Target: an esterase from *Streptococcus pseudoporcinus* (possibly one domain of it), sequence MVDTFTNLKTHFFALPYTKKKRRVRVLLPNNSSEKNAVNYPVLYMHDGQNLLFDQESFSGNSWKIIESLQAQVFPDIIVVAIDHADTYRLREYAPFPFEKVIPHAVPKDGGNGQDYAKWVVTELKPFIDLNYRTKKDFEHSFLAGSSMGGLITAYTAAQYPNVFGGLGIFSIAS
Starting binder, a 67-residue minibinder: MSILEIIKKALKESEGKYVAMFARNSNGGEYEGVTIKNFKDDGSEEELKKKAFKEFLKFIKEYLEKN

Modelled complex:
Amino acid sequence: MVDTFTNLKTHFFALPYTKKKRRVRVLLPNNSSEKNAVNYPVLYMHDGQNLLFDQESFSGNSWKIIESLQAQVFPDIIVVAIDHADTYRLREYAPFPFEKVIPHAVPKDGGNGQDYAKWVVTELKPFIDLNYRTKKDFEHSFLAGSSMGGLITAYTAAQYPNVFGGLGIFSIAS
Amino acid sequence: MSILEIIKKALKESEGKYVAMFARNSNGGEYEGVTIKNFKDDGSEEELKKKAFKEFLKFIKEYLEKN
């Protein structure tokens, strides 16, 4: 009997700019333990609390990513769910003042988005690539987020253009 | 494409109840192949978000098949 649930691994990182811990969960493909020579593409998603389970999601309705991956024939991928900063979410996803583009949506001092994006690229991704069987090149690395998570996705990609080959930018905040 | 251009494109082309943008970098330096998906059907934001996510998975699959 094939297990239809994927392995979910939990990590906690001390963020260098706040000293606070950040939960990051890694969702592995089914049967990945049986395929020791196989490396996988990786999808990094912001707002990790909204991805997997309804009970921890903001609206009570998650993205249901496990179900979505199981509902179709899809290549095996690793998903990295990066929890948001709760009450500081908007500040952390703001890389600089967007007053001319999105008035009143972001802190006037620009928030911590530059620090967060740097941490994702220079600390989180290297950790994942070291500890999991990933295809670490940009052609196999994806970044996605919704609302302010979409804004930080766009910022991260523009600032680090050789890291993520594909982006999902959902419902940019206005 | 600069970060401002990406944001402006998404905002300008946001019509209907939900929008998603998928971007690819085929050349190792710039994001090209920007695709805008507008979801104008009746439905909750959550239902439209799930439809958009299914389209994103299709985008990933197609990207991986080309690379």
């Amino acid at each position: 009997m094939v297990d239809t649930f994927t392995n979910l691994k939990t990590h906690f990182f001390a963020l260098p700019y706040t000293k606070k811990k950040r939960r990051v969960r890694v969702l592995l493909p089914n049967n990945s333990s049986e395929k020791n020579a196989v490396n996988y593409p990786v999808l990094y998603m912001h707002d990790g609390q909204n991805l997997l389970f309804d009970q921890e999601s903001f609206s009570g309705n998650s993205w249901k990513i496990i179900e979505s991956l199981q509902a179709q024939v899809f290549p095996d991928i690793i998903v990295v769910a990066i929890d948001h900063a709760d009450t500081y979410r908007l500040r952390e996803y703001a890389p600089f003042p967007f007053e001319k583009v999105i008035p009143h949506a972001v802190p006037k001092d620009g928030g911590n988005g530059q620090d967060y994006a740097k941490w994702v690229v220079t600390e989180l991704k290297p950790f994942i690539d070291l500890n999991y069987r990933t295809k670490k090149d940009f052609e196999h690395s994806f970044l996605a987020g919704s609302s302010m998570g979409g804004l930080i996705t766009a910022y991260t990609a523009a600032q680090y253009p050789n890291v993520f080959g594909g982006l999902g930018i959902f419902s940019i905040a206005s | 494409m600069s970060i401002l251009e990406i944001i402006k494109k998404a905002l300008k082309e946001s019509e209907g109840k939900y929008v998603a943008m998928f971007a690819r970098n085929s050349n190792g330096g710039e994001y090209e192949g920007v695709t805008i998906k507008n979801f104008k059907d009746d439905g909750s934001e959550e239902e439209l978000k799930k439809k958009a996510f299914k389209e994103f998975l299709k985008f990933i699959k197609e990207y991986l098949e080309k690379n």

Structures and outcomes alike were computed, not measured: the effect of each mutation on binding was predicted by scoring interfaces that a model had generated.

## Round 1: Tyr18Asn

The first round replaced Tyr18, on the binder's first strand, with asparagine. The tyrosine ring had lain against the target's Phe170 and Ser171, at one edge of the interface.

For the variant Tyr18Asn, predicted target affinity versus the starting design was higher, so it became the current lead.

In the new model, the Asn18 side chain hydrogen-bonded to the backbone of the target's Ala173. Further off, the binder's Glu46 formed a salt bridge with the target's Lys64, and Glu45 hydrogen-bonded to the target's Ser59. A likely reason is that a small polar side chain suited the exposed backbone here better than a large ring did, though the new contacts of Glu45 and Glu46 may have contributed.

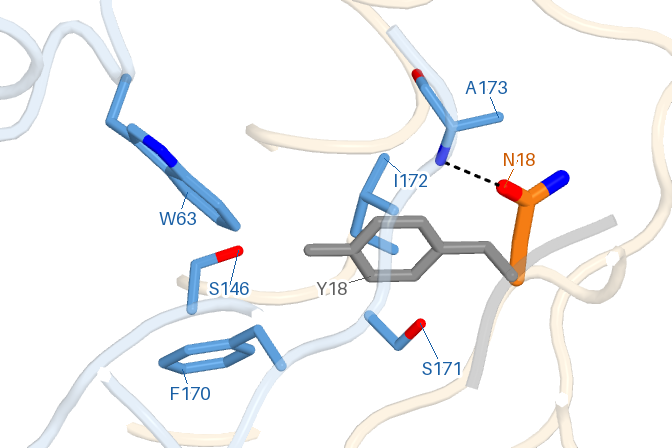
Close-up of Tyr18Asn near the target's Phe170, Ser171 and Ala173, with the old side chain in gray, the new one in orange and the target's residues in blue. Only one of the repeated predictions is pictured each time, with dashes for its possible hydrogen bonds; only those that persist from model to model count as bonds in the text.

## Round 2: Phe59His

Phe59 sits on the binder's second helix, where its ring rested against the target's Gly166. This round changed it to histidine, which is still aromatic but smaller and more polar.

If the binder was given Phe59His, it was predicted to bind the target worse than the current lead, which therefore stayed in place.

His59 held no lasting contact with the target in the model. The loss of a greasy ring against Gly166 probably explains the result, since histidine's polarity gained nothing in return.

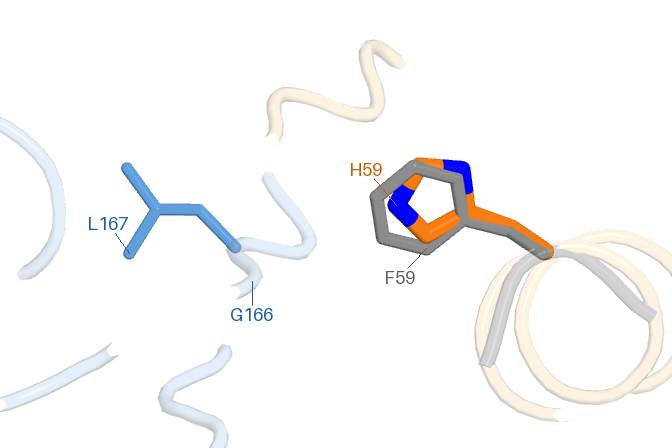
Close-up of Phe59His beside the target's Gly166 and Leu167.

## Round 3: Gly28Thr, Glu46Gln and Tyr63Phe

Three mutations were made together. Gly28, in a loop, made only slight contact with the target's Phe138 and Asn162. Glu46, on the second helix, held its salt bridge with the target's Lys64. Tyr63, near the end of that helix, lay against the target's Glu139, Phe142 and Gly165, and its side chain hydrogen-bonded to the backbone of Gly165.

With all three swapped in, the binder ended up a weaker one by prediction, and the current lead was kept.

Thr28 made no steady contact. Gln46 kept only a loose touch on Asn61 and Lys64, and Phe63 covered the same target residues as the tyrosine but without the hydrogen bond. The loss of polar and charged partners may account for the drop, but the round could not say which mutation mattered most. Asn18 also changed its bonding, leaving Ala173 and pairing its backbone with Ser171.

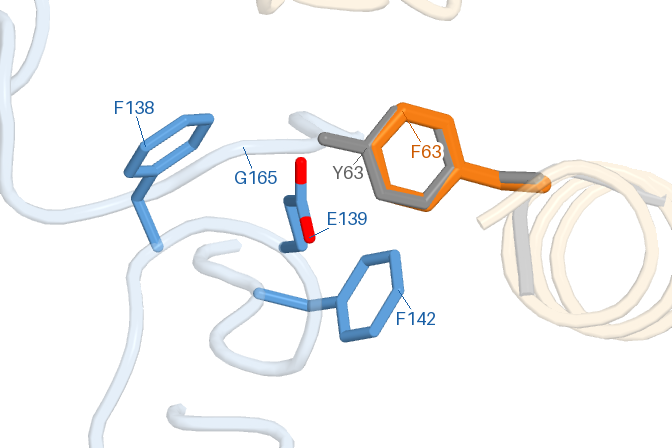
Close-up of Tyr63Phe among the target's Glu139, Phe142 and Gly165.

## Round 4: Phe39Ala

Phe39 lies on the binder's second strand, at the margin of the interface, where it only grazed the target's Ile172. The mutation to alanine removed almost the whole side chain.

Predicted binding of the target deteriorated after Phe39Ala, and the current lead did not change.

Ala39 no longer reached the target. Elsewhere, the binder's Leu57 lost its contact with Ser68 while Lys61 gained one with Phe74. So light a touch on Ile172 hardly explains the result. The phenylalanine may have mattered more for its bulk within the binder, but the contacts do not show this.

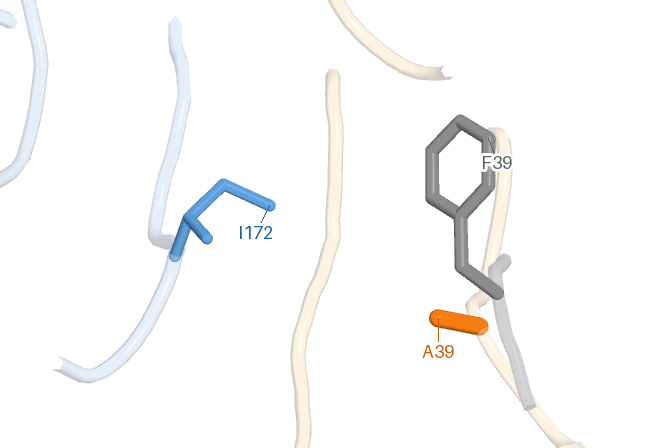
Close-up of Phe39Ala near the target's Ile172.

## Round 5: Phe56Asp

Phe56 is in the middle of the second helix. Its ring sat among the target's Leu43, Ala144, Leu167, Gly168 and Phe170, a mostly greasy surface. Aspartate put a short, negatively charged side chain there.

For the variant Phe56Asp, predicted target affinity versus the current lead was far lower, and the lead stood.

Asp56 still touched Gly168 and Phe170 and hydrogen-bonded to the backbone of Ile169, but it lost Leu43, Ala144 and Leu167. The binder's Phe22 shifted towards Phe142, Gly166 and Leu167. The likely cause is plain: a charge was set in a place that had been filled by an oily ring, and one hydrogen bond did not make up for it.

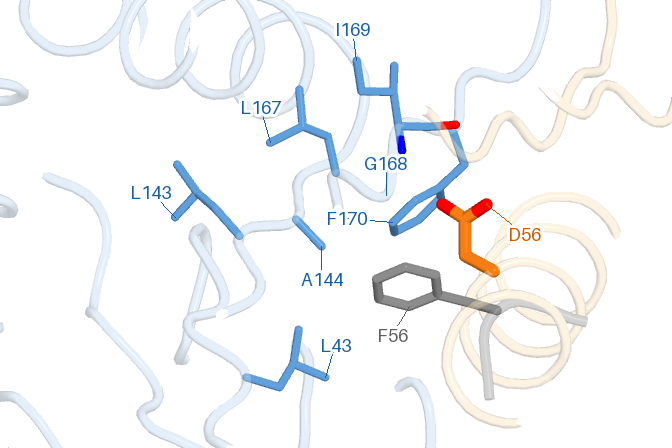
Close-up of Phe56Asp among the target's Leu43, Ala144, Leu167, Gly168 and Phe170.

## Round 6: Lys61Glu

Lys61, on the outer side of the second helix, rested against the target's Pro75. Glutamate reversed its charge.

If the binder was given Lys61Glu, it was predicted to bind the target no differently, so the mutation was not carried forward.

Glu61 lay against Pro75 and also Phe74. Neither of these target residues is charged, which probably explains why the sign of the charge made little difference.

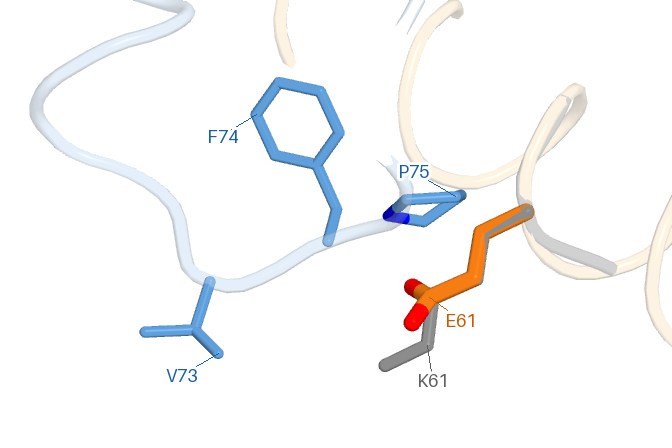
Close-up of Lys61Glu beside the target's Phe74 and Pro75.

## Round 7: Val19Ala

Val19 is on the first strand, which runs alongside a strand of the target. Its backbone hydrogen-bonded to the backbone of the target's Ser171. Alanine left that backbone in place and trimmed the side chain.

Swapping in Val19Ala gave a weaker binder by prediction, and the current lead was retained.

The backbone pairing with Ser171 survived, so its loss cannot be the reason. What went missing lay elsewhere: the Tyr31 side chain dropped its hydrogen bond to the backbone of Phe164, and Ile60 left Ile77. The smaller side chain may have let the binder settle differently, but that is a tentative reading.

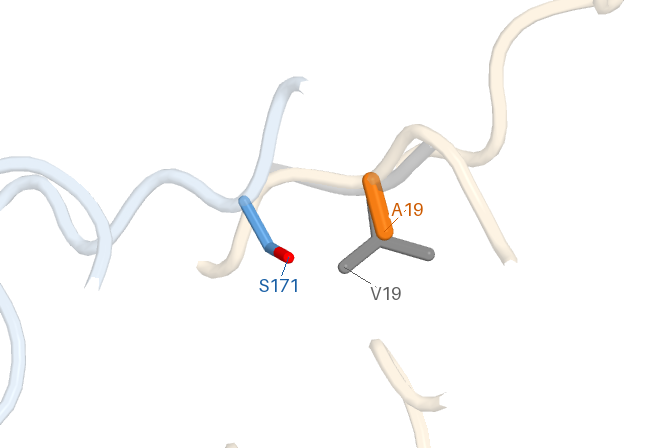
Close-up of Val19Ala next to the target's Ser171.

## Round 8: Met21Tyr, Phe56Tyr and Leu64Tyr

This round placed tyrosine at three positions. Met21, on the first strand, lay against the target's Ile169 and paired with it backbone to backbone. Phe56 filled its greasy site around Leu43, Ala144, Leu167, Gly168 and Phe170. Leu64, near the end of the second helix, touched Pro41, Pro75, His140 and Phe142.

Predicted binding of the target deteriorated with the three tyrosines in place, leaving the lead as it was.

Tyr21 kept both of its contacts with Ile169. Tyr56 kept its neighbours and added side-chain hydrogen bonds to the backbone of Leu143, Gly166 and Gly168. Tyr64 bonded to Lys135 but lost Pro75 and Phe142. On contacts alone the result is surprising. One possibility is that polar hydroxyls cost more in these greasy places than their bonds returned, though the three mutations cannot be separated.

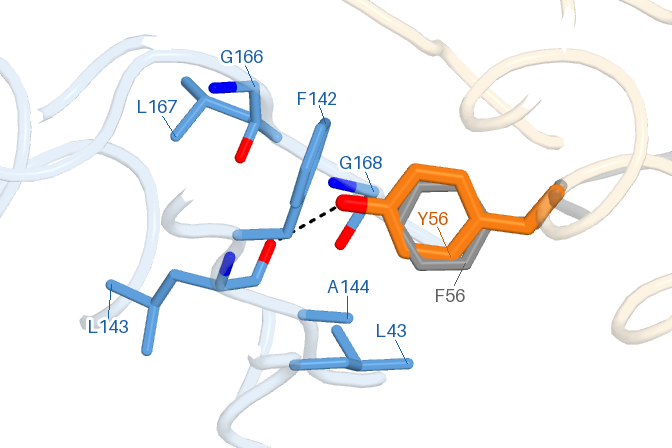
Close-up of Phe56Tyr among the target's Leu43, Leu143, Ala144, Gly166, Leu167 and Gly168.

## Round 9: Phe53Asn, Lys54Ile and Lys61Leu

All three positions are on the second helix. Phe53 reached into a pocket formed by the target's Leu43, Met45, Ile65 and Ser68. Lys54 lay against Phe74, and Lys61 against Pro75.

For this triple variant, predicted target affinity versus the current lead was far lower, and nothing was carried forward.

Asn53 hydrogen-bonded to Ser68 and to the backbone of Trp63, but its contacts with Leu43, Met45 and Ile65 were gone. Ile54 made only faint contact with Gln72 and Phe74, while Leu61 still rested on Pro75. The most likely culprit is the exchange of a large ring for a small polar group in an oily pocket, although the other two mutations were never tested apart from it.

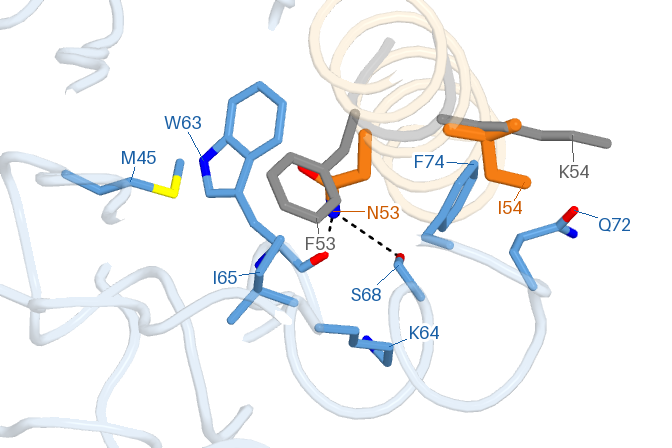
Close-up of Phe53Asn and Lys54Ile near the target's Met45, Trp63, Ile65, Ser68 and Phe74.

## Round 10: Ile3Leu, Gly28Tyr and Phe56Ile

Ile3, on the first helix, touched the target's Ala158. Gly28, in its loop, skimmed Phe138 and Asn162. Phe56 again occupied the site around Leu43, Ala144, Leu167, Gly168 and Phe170.

If the binder was given these three mutations, it was predicted to bind the target worse, and the current lead remained.

Leu3 found new neighbours in Ala154, Leu167 and Ile169, and Tyr28 just met Pro161. Ile56 kept Leu43 and Phe170 but lost the rest. Isoleucine is greasy but smaller than phenylalanine, so an underfilled site is a reasonable inference, with the share of the other two mutations unknown.

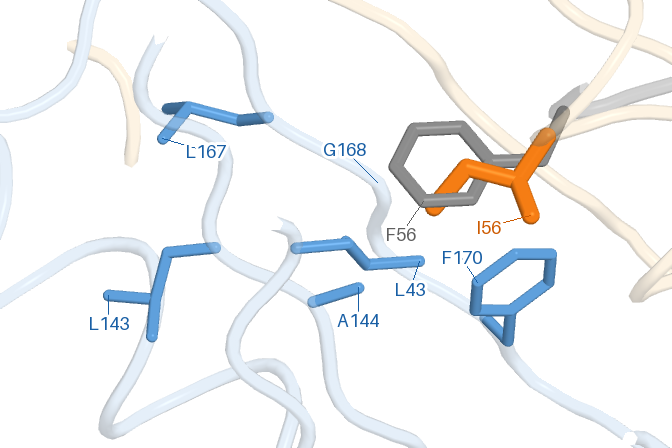
Close-up of Phe56Ile among the target's Leu43, Ala144, Leu167, Gly168 and Phe170.

## Round 11: Asn18Ile, Met21Ile and Asn38Asp

Asn18, gained in the first round, hydrogen-bonded through its side chain to the backbone of Ala173. Met21 lay against Ile169 and paired with its backbone. Asn38, on the second strand, had no steady contact with the target.

Swapping in this trio gave a weaker binder by prediction, so Asn18 stayed in the lead.

Ile18 only brushed Ser171 and Ile172, and its side chain could not replace the hydrogen bond. Ile21 kept the backbone pairing but lost the side-chain contact with Ile169, and Asp38 still touched nothing. The lost contacts at positions 18 and 21 fit the decline, but their shares are unresolved.

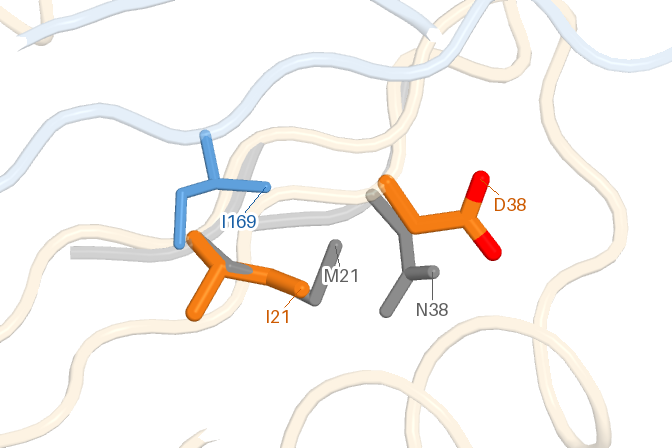
Close-up of Met21Ile and Asn38Asp, with the target's Ile169.

## Round 12: Phe22Tyr, Phe53Gln and Lys54Arg

Phe22, on the first strand, lay against the target's Phe170. Phe53 filled the pocket of Leu43, Met45, Ile65 and Ser68, and Lys54 rested on Phe74.

Predicted binding of the target deteriorated sharply with these mutations, and the lead was unchanged.

Tyr22 moved to Leu167 and Ile169 and paired its backbone with Leu167. Gln53 hydrogen-bonded to Ser68 and to the backbone of Trp63 and still touched Ile65, but lost Leu43 and Met45. Arg54 made no steady contact. As with asparagine, a polar side chain probably served poorly in the pocket of Phe53, though this round also bundled its changes.

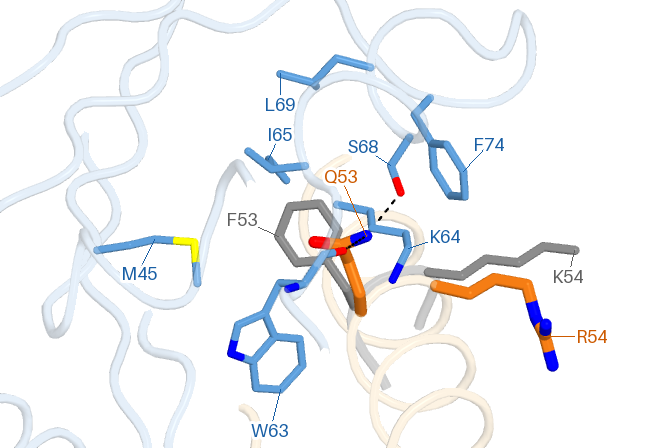
Close-up of Phe53Gln and Lys54Arg near the target's Met45, Trp63, Ile65, Ser68 and Phe74.

## Round 13: Met21Phe, Tyr31Trp and Phe56Met

Met21 held Ile169 by side chain and backbone. Tyr31, in a loop, lay against Ala157 and Leu167 and hydrogen-bonded through its side chain to the backbone of Phe164. Phe56 sat in its usual greasy site.

For this variant, predicted target affinity versus the current lead was lower, and the lead held.

Phe21 reproduced the contacts of Met21. Trp31 kept only Leu167, losing both Ala157 and the hydrogen bond. Met56 kept most of its neighbours but not Leu167. The poorer fit of the larger ring at position 31 may have contributed, as may the loss of the aromatic ring at 56.

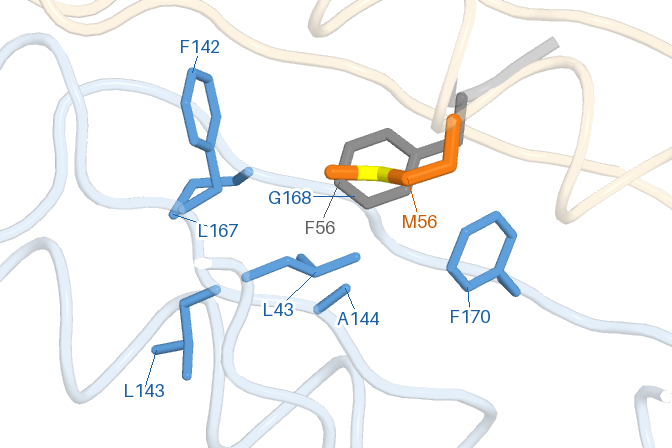
Close-up of Phe56Met among the target's Leu43, Ala144, Leu167, Gly168 and Phe170.

## Round 14: Met21Lys, Tyr31Lys and Glu46Arg

Here positive charges went in at three places. Met21 touched Ile169, Tyr31 held Ala157, Leu167 and the backbone of Phe164, and Glu46 formed its salt bridge with the target's Lys64.

If the binder was given these mutations, it was predicted to bind the target worse, and the current lead was kept.

Lys21 retained only the backbone pairing with Ile169, and Lys31 lost steady contact altogether. Arg46 lay against Asn61, with its positive charge close to that of Lys64. Repulsion there, in place of attraction, is a likely part of the cause, alongside the contacts lost at 21 and 31.

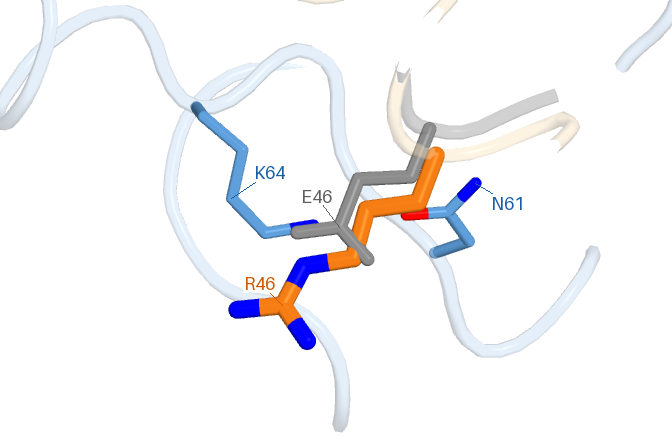
Close-up of Glu46Arg near the target's Asn61 and Lys64.

## Round 15: Lys8Ile, Lys58Glu and Lys61Glu

Lys8, on the first helix, lay against the target's Leu151. Lys58, on the second helix, hardly met Phe74, and Lys61 rested on Pro75.

Swapping in all three gave a stronger binder by prediction, and they joined Asn18 in a new lead.

Ile8 stayed against Leu151, and the nearby Leu11 gained contact with Ile102. Glu58 had no steady contact, and Glu61 touched Phe74 and Pro75. An oily side chain facing Leu151 is a sensible explanation. Lys61Glu had made no difference alone, but the parts played by Lys8Ile and Lys58Glu were not separated.

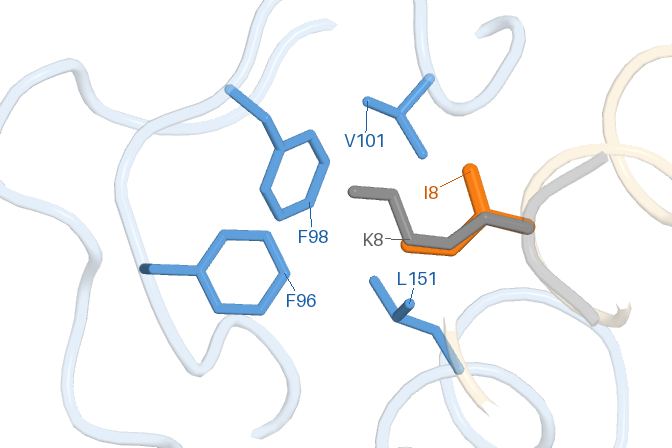
Close-up of Lys8Ile near the target's Leu151.

The overall best design was this last lead, carrying Lys8Ile, Tyr18Asn, Lys58Glu and Lys61Glu, and its predicted binding was far better than that of the starting design: MSILEIIIKALKESEGKNVAMFARNSNGGEYEGVTIKNFKDDGSEEELKKKAFKEFLEFIEEYLEKN

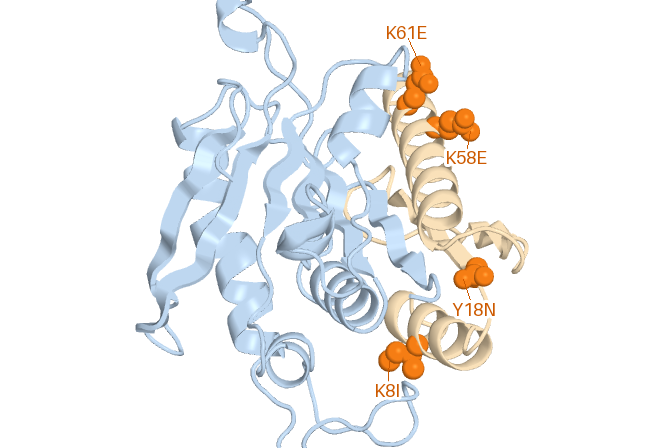
The whole final complex, with the target in pale blue, the binder in pale orange and the side chains that differ from the start as orange spheres.

## What this target wants from a binder

The predictions favored a broad greasy face on the second helix. Position 56 wanted phenylalanine: aspartate alone was far worse, and tyrosine, isoleucine and methionine all appeared in weaker combinations. Position 53 also seemed to need its large ring, since both rounds that put a polar amide there fell sharply, though other mutations came with them. Phe59 was worth keeping over histidine.

On the first strand, backbone pairing with the target ran through Val19, Met21, Ala23 and Asn25. Pairing was not enough by itself, because Val19Ala kept its bond and still scored worse. No replacement for Met21 appeared in a better design, but none was tested alone. Position 18 favored asparagine, which could bond to the backbone of Ala173, over tyrosine.

Around the rim, a negative charge at position 46 suited the target's Lys64, and Tyr31 looked worth keeping, both with the doubt that comes from grouped mutations. An oily residue at position 8 fit Leu151 in the best design. Position 61 accepted lysine or glutamate equally. Phe39 deserved care despite its slight contact with the target.

The main things to avoid were charged or polar groups in the greasy sites of Phe53 and Phe56, and positive charge near Lys64. A new hydrogen bond was no guarantee of a better prediction when it cost a well-filled oily contact.